# Fitting a nanobody to an aromatic patch and acidic loop on an SRPBCC protein

This site on a bacterial SRPBCC domain-containing protein posed a mixed chemical problem. Aromatic side chains on its helices lay beside proline-rich loops, one of which carried acidic residues. A binder had to cover the nonpolar surfaces without leaving nearby polar groups short of hydrogen-bond partners.

Target sequence: MDTSTIPGFGLGVRSLVKTMEVAALPDDVWAAWTSNEGITSWWGPAAVNIELRIGGAYEILFSLDPPEGERGSEGCRVLAYVPGESLSFTWNAPPHLPLRSSNTWVVLSFDDAGSGRTAVRLVHTGFLDGPDWDDYMAYFDSAWGYVLDLLRDHWS

Starting nanobody (VHH): QVQLVESGGGLVQAGGSLRLSCTASGRTLLIYAMAWFRQAPGKERDRVSAIRWSSGSTWYHDSVKGRFTISRDNAKNTVYLQMNSLKPEDTAVYYCAAQVFDFRNSKTDYDYWGQGTQVTVSS

The predicted pose of the binder on its target:
Amino acid sequence: MDTSTIPGFGLGVRSLVKTMEVAALPDDVWAAWTSNEGITSWWGPAAVNIELRIGGAYEILFSLDPPEGERGSEGCRVLAYVPGESLSFTWNAPPHLPLRSSNTWVVLSFDDAGSGRTAVRLVHTGFLDGPDWDDYMAYFDSAWGYVLDLLRDHWS
Amino acid sequence: QVQLVESGGGLVQAGGSLRLSCTASGRTLLIYAMAWFRQAPGKERDRVSAIRWSSGSTWYHDSVKGRFTISRDNAKNTVYLQMNSLKPEDTAVYYCAAQVFDFRNSKTDYDYWGQGTQVTVSS
């Protein structure tokens, strides 16, 4: 495979980083991200299709009203995980922004913070340079903040 | 991040027409959907019509179908509500609202709101 066809390889790649603590054990927080029931319990989408295996679906559909392909994270896939410790999956732009067909990916880490708490670190990466990528990053800078507040509030 | 300003309200006789405008400013590329809501005195705020930014899909409350039309001018970051065949029951303060996140409930959860414009329909 030509290295010019691999996202981020040989190109400037930018990342967003979000951190927070939640009042739950790492295994419980990890589980909340890794199953249909887990995602539904705190994020509340219309439908979830998670197949926890390498290359399995990681699809969160926020509304069923739009046409297929415009409902959420259709086509996103599990990249890697270590139970209770980490999860990685591909992620796409929301349907109203350009670059929706371009892959980015998320890496989540769940570390014991003591006292029944978990430190959550979310890295969303794969953003290239350019004004459309800047808008994409700005969207997720706000969106992940809101989403992680929902996660924290689930156990507060 | 997004500011919304409504205009076009006023007093009109039953059977008449008005066109409301809502101009968005700020980070308008983030807008996922726009809607018009209305609130009559002593009533809860109700969604009248909505439009999705990318698809142009529209929605109308049954009480206004066939009489009201929502539309968008992308170049001006403006949505319109054309209100025809107005009835006294349409009297309300009309609010423009914007949804930024596609993971919010599109019927109830809007992130930004205008200050509202009064529409009064006299018999």

All structures and outcomes described here came from computation, and none was measured in an experiment. Residues are numbered sequentially along each chain, without an antibody numbering scheme.

In the starting model, the binder's CDR3 residues F101 to R104 lay against a target surface formed by F62, Y139, S142, A143, Y146 and V147. L30 and Y32 in CDR1 met target H96, and R52 in CDR2 formed a salt bridge with target D65. Each variant was compared with the best design up to that point, called the reference. All mutations were in the nanobody.

## Variant 1: V100Y

V100Y ranked worse than the starting design. The CDR3 valine had only grazed target H96 and Y139, so a larger aromatic side chain could in principle have added contact. The variant had no reliable bound pose, however, leaving the cause unclear. Tyrosine may have been hard to accommodate alongside the original CDR3 residues. V100 stayed.

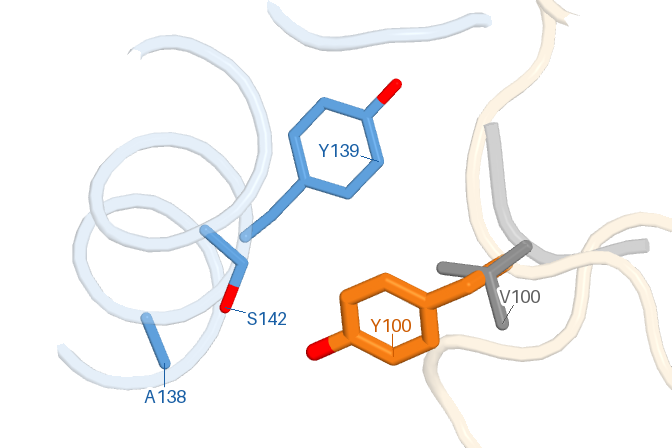
V100Y near target A138, Y139 and S142, with the old side chain in gray, the new one in orange and target residues in blue. Only one of the repeated predictions is pictured each time, with dashes for its possible hydrogen bonds; only those that persist from model to model count as bonds in the text.

## Variant 2: Y32F, R52Q and D102N

Together, Y32F, R52Q and D102N also ranked worse. In the reference binder, Y32 rested on target H96, R52 paired with target D65 and lay against P66, and D102 hydrogen-bonded to target Y139. The mutations removed a hydroxyl and two charges, and the model could not place the variant with confidence. Losing the salt bridge may have contributed, but the three effects could not be separated. None was kept.

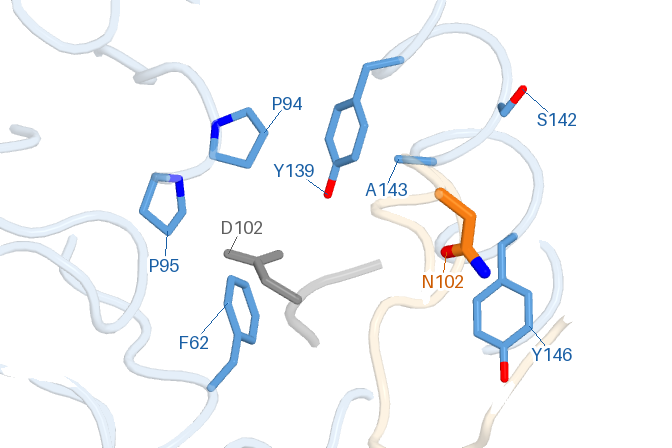
D102N, with the variant laid onto the earlier design's pose, near target F62, P94, P95 and Y139.

## Variant 3: D102V

With D102V alone, the nanobody was predicted to bind more tightly, and this became the reference. The aspartate had hydrogen-bonded to target Y139. Valine held on to Y139 through a backbone hydrogen bond and also packed against target H96.

Its neighbours gained backbone hydrogen bonds too, binder V100 with target H96 and binder F103 with target W43, although binder L30 lost contact with target Y139. A carboxylate is costly to strip of water, so a compact nonpolar side chain probably suited these ring-lined surroundings better and helped the loop settle.

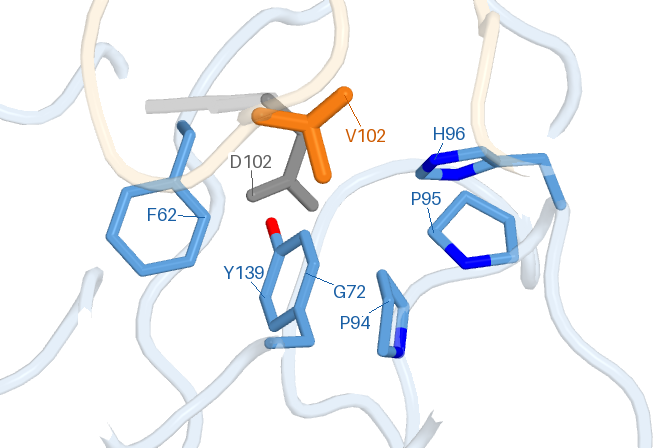
D102V among target F62, P94, P95, H96 and Y139.

## Variant 4: I31L, F101I and R104Y

The combination of I31L, F101I and R104Y ranked far worse and was dropped. Binder I31 had hardly reached target H96, whereas F101 had covered target Y139, S142 and A143, and R104 had lain on target Y146. No dependable pose emerged. Putting a beta-branched residue at 101 and a rigid ring at 104 may have disturbed the fit of CDR3, though neither mutation was tested alone.

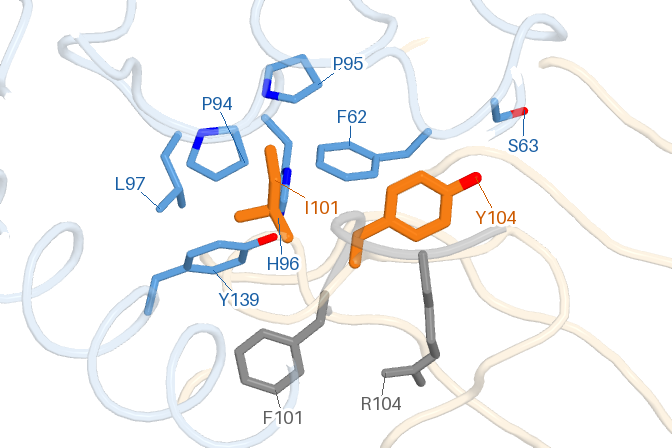
R104Y and F101I, with the variant laid onto the earlier design's pose, shown with target F62, P95, H96 and Y139.

## Variant 5: R52F and F101L

R52F with F101L ranked better, and both were carried forward. By this stage binder R52 made only glancing contact with target D65 and P66, and phenylalanine packed against both. Target D65 found a salt-bridge partner in the binder's framework residue R47. At 101, leucine kept contact with target Y139 and A143 and exchanged S142 for Y146.

Binder Y32 also gained packing on target P95, and binder S55 a hydrogen bond to target E70, while packing of binder L30 on target L97 and binder V102 on target H96 was lost. Aromatic rings sit well on proline, so F52 plausibly helped, but its share of the gain was not isolated.

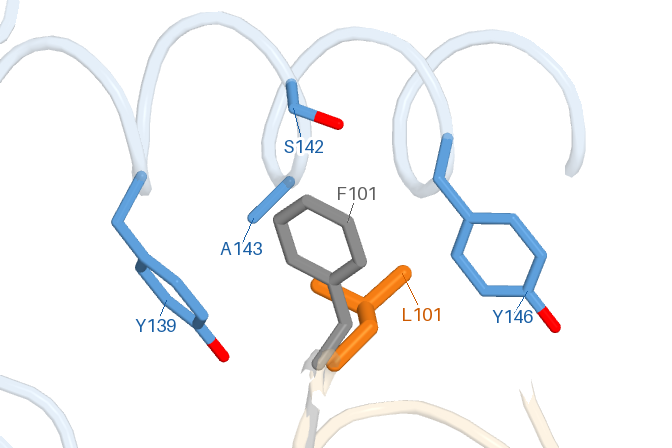
F101L beside target Y139, S142, A143 and Y146.

## Variant 6: S55N, V102Q and S106A

Weaker binding was predicted for S55N, V102Q and S106A, so the reference stood. Binder N55 preserved the hydrogen bond to target E70, and binder S54 added another. Q102 kept valine's packing on target F62 and backbone bond to Y139, while also reaching P95 and the E70 backbone. A106 lost serine's hydrogen bond to target S63.

These contacts did not readily explain the result. The lost bond, or the cost of confining a flexible polar glutamine, may have outweighed the additions.

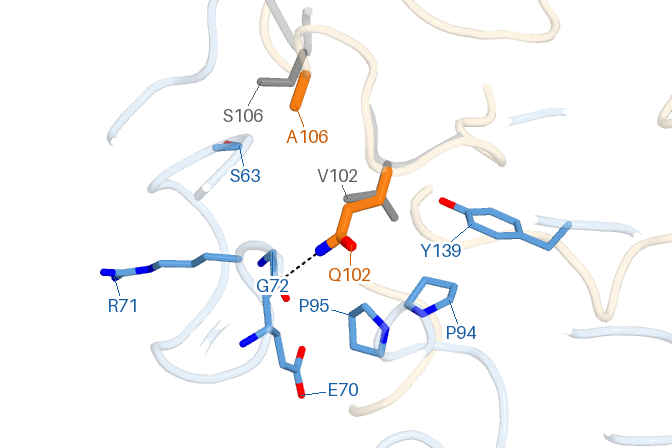
V102Q and S106A with target S63, E70, P95 and Y139.

## Variant 7: S55R and F103L

The S55R and F103L variant ranked far worse and was not kept. Binder S55 had hydrogen-bonded to target E70, and F103 had nestled among target W43, F62, A143, Y146 and V147. Arginine offered a charge complementary to E70 but needed much more room than serine, while leucine changed the shape presented to the aromatic patch. Without a trustworthy pose, neither could be singled out.

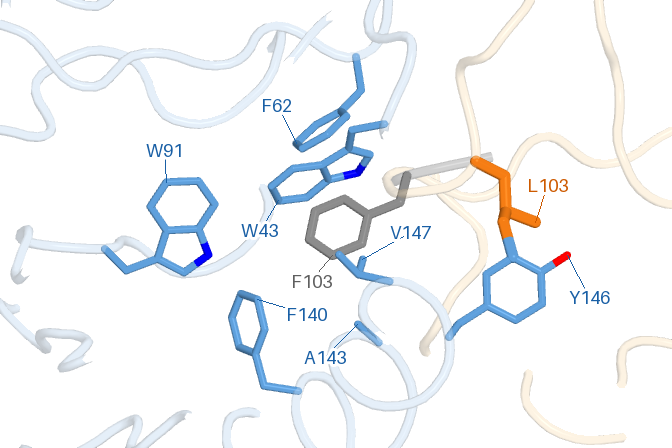
F103L among target W43, F62, A143, Y146 and V147.

## Variant 8: L101F and V102D

Restoring two starting residues through L101F and V102D gave much weaker predicted binding. Binder L101 had packed on target Y139, A143 and Y146, and V102 had contacted target F62 and Y139. The variant's placement was uncertain. The result agreed with the earlier preference for valine over aspartate at 102, although F101 may have added to the loss. Both reversions were discarded.

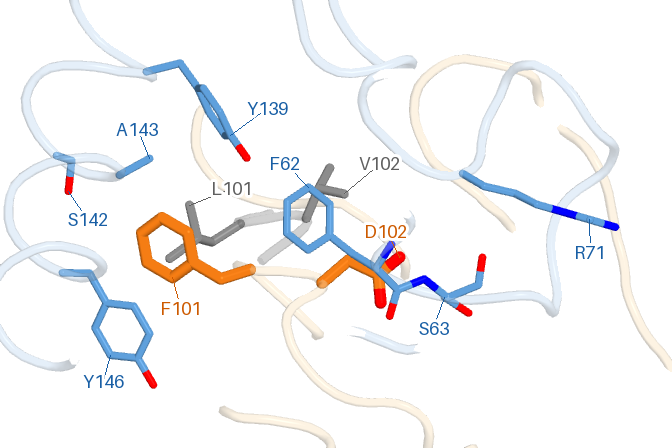
L101F and V102D near target F62, Y139, A143 and Y146.

## Variant 9: Y32R and V102I

Y32R paired with V102I ranked far below the reference, which remained in place. Binder Y32 had been packing on target P95 and H96 while hydrogen-bonding to the E70 backbone, a double role that arginine would struggle to copy. Isoleucine added only a methylene group to V102, but space beside target F62 may have been tight. Both explanations stayed tentative because no convincing pose was found.

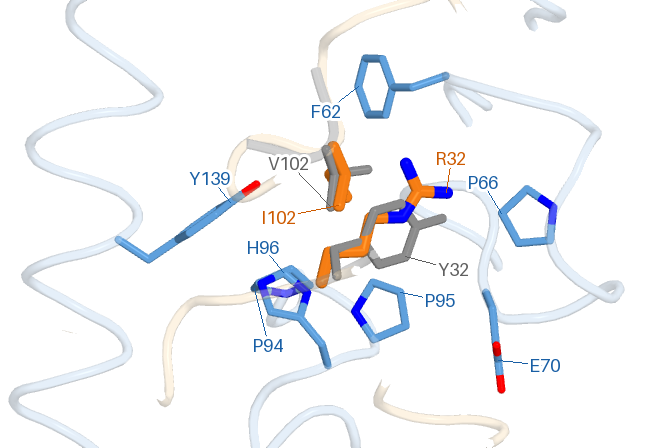
V102I and Y32R with target F62, E70, P95, H96 and Y139.

## Variant 10: Y32Q and S106L

Predicted binding was also much weaker with Y32Q and S106L, and neither was retained. Glutamine could still form hydrogen bonds but lacked the ring that binder Y32 laid on target P95 and H96. Leucine removed the hydroxyl linking binder S106 to target S63. The model gave no settled pose. Every replacement of Y32 had accompanied a loss, which suggested that tyrosine mattered, though other mutations were always present.

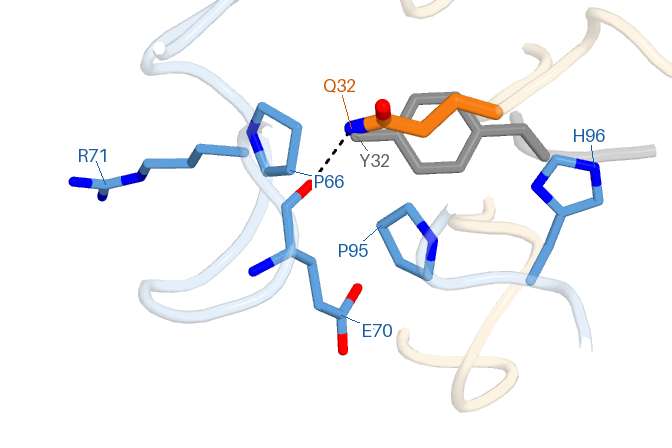
Y32Q near target E70, P95 and H96.

## Variant 11: I31E and S55P

I31E with S55P ranked far worse, leaving the reference unchanged. Glutamate introduced a charge where binder I31 had just brushed target H96. Proline removed the hydrogen-bond donors at binder position 55, previously bonded to target E70, and restricted the CDR2 backbone. That was a plausible source of the loss, but there was no reliable pose to check it against.

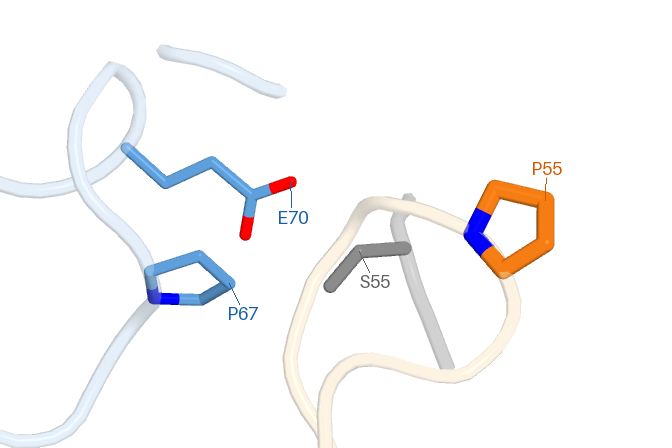
S55P beside target P67 and E70.

## Variant 12: F103S and K107R

F103S and K107R together ranked better and formed the next reference. Serine retained only target F62 from the broad packing of binder F103. Meanwhile binder R107 made a salt bridge with target D65, where lysine had had no steady contact, and binder D109 gained a hydrogen bond to target Y146.

The new polar contacts may have compensated for the missing ring, or the smaller residue may have let CDR3 sit more comfortably. Either way, the phenylalanine was dispensable in this combination.

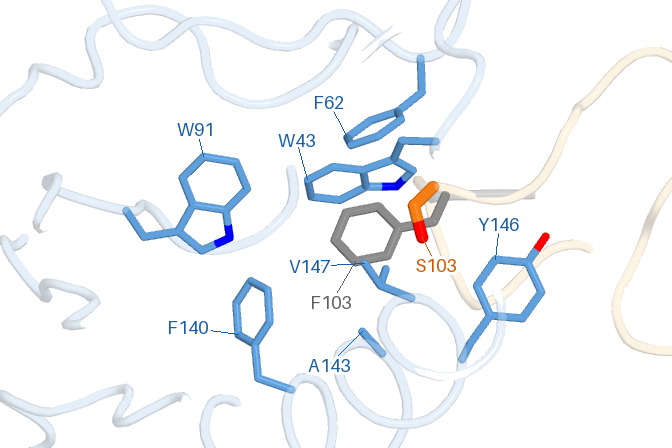
F103S among target W43, F62, A143, Y146 and V147.

## Variant 13: V100Y, L101R and S103D

Tighter binding was predicted for V100Y, L101R and S103D, and all three entered the reference. Unlike the marginally engaged valine, binder Y100 packed on target H96 and Y139, with a backbone hydrogen bond to H96. R101 gave up most of leucine's packing and only skimmed target Y139 and Y146. D103 traded serine's contact with target F62 for packing on A143 and Y146 and a backbone bond to W43. The hydrogen bonds from binder S106 and D109 disappeared.

V100Y had ranked worse by itself in the starting design, so its effect apparently depended on its surroundings. Perhaps withdrawing position 101 from target Y139 left room for the tyrosine.

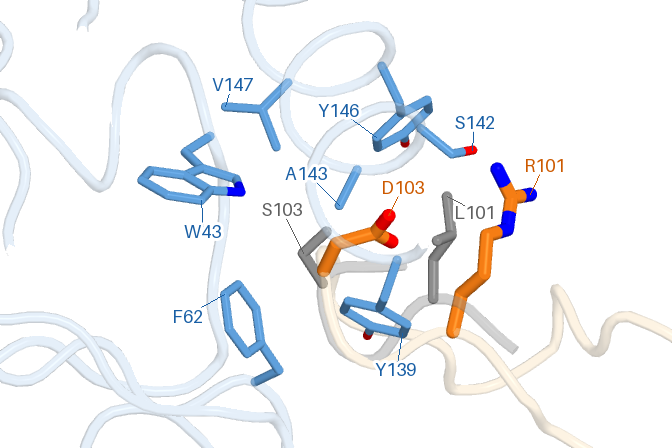
S103D and L101R with target W43, Y139, A143 and Y146.

## Variant 14: L29D, L30F and D103F

L29D, L30F and D103F ranked far worse as a set and were rejected. Binder position 29 had no steady target contact before or after. F30 kept leucine's packing on target L97 and reached D135, but lost the backbone hydrogen bond to H96. Binder F103 retained the aspartate's contacts and added target Y139. The lost CDR1 bond may have mattered more than the added packing.

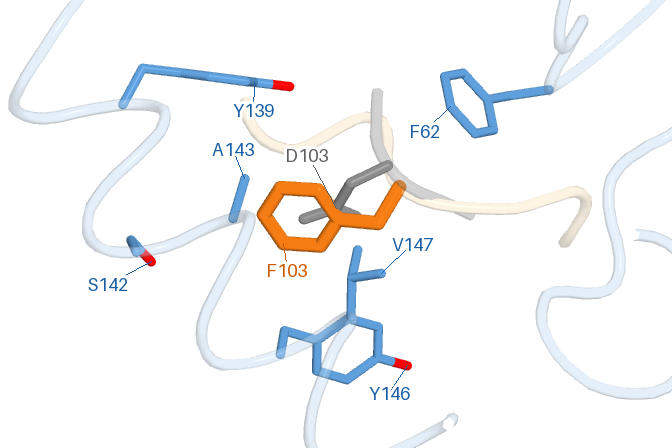
D103F near target Y139, A143 and Y146.

## Variant 15: D103F and D109N

D103F with D109N ranked worse, so the reference was kept. Binder F103 preserved the backbone bond to target W43 and extended its packing to Y139 and V147, while binder R104 gained a hydrogen bond to target Y146. Neither residue at binder position 109 touched the target steadily.

The contacts alone did not account for the drop. Both variants that restored F103 lost ground, hinting that the remodelled loop preferred a smaller residue there, although D103F was never tested alone.

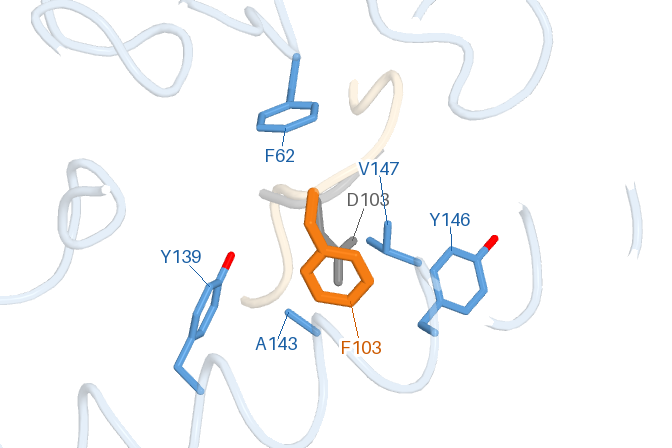
D103F among target F62, Y139, A143, Y146 and V147.

## The best design and what the target favored

Variant 13 was the best overall. It ranked far better than the start, had a confidently predicted interface, and carried R52F, V100Y, F101R, D102V, F103D and K107R.

Final sequence: QVQLVESGGGLVQAGGSLRLSCTASGRTLLIYAMAWFRQAPGKERDRVSAIFWSSGSTWYHDSVKGRFTISRDNAKNTVYLQMNSLKPEDTAVYYCAAQYRVDRNSRTDYDYWGQGTQVTVSS

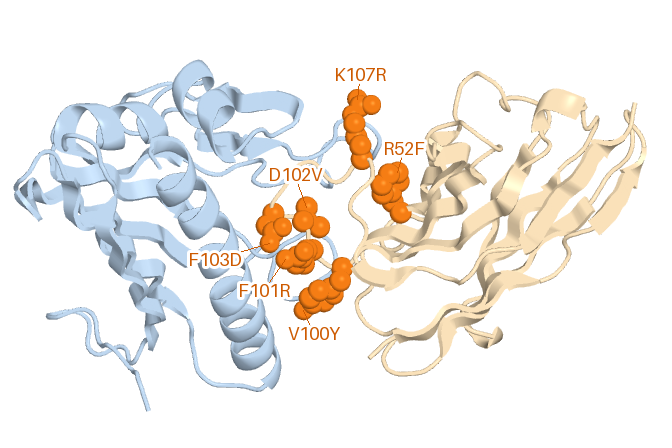
The whole final complex, with the target in pale blue, the binder in pale orange and side chains that differ from the start as orange spheres.

The predictions favored a CDR3 held by backbone hydrogen bonds, from binder Y100 to target H96, V102 to Y139 and D103 to W43. A compact nonpolar valine at 102, beside target F62, had the clearest support from a single mutation. Tyrosine at 100 and small polar residues at 103 did well in combination, while binder R104 rested on target Y146 and binder N105 on target P45.

Along the target's loops, the models favored binder rings against proline, with Y32 on P95 and F52 on P66. The acidic residues had polar partners, with binder R47 and W59 at target D65 and a small donor, S55, at target E70. Binder L30 supplied another backbone bond to target H96. R107 was retained, but its salt bridge was not among the final model's steady contacts.

The predictions argued against aspartate at binder position 102 and, less directly, against replacing Y32 or S55, enlarging L30 or V102, or returning phenylalanine to 103 in the remodelled loop. Above all, they favored side chains that fitted with their neighbours, since extra contacts alone repeatedly failed to improve the ranking.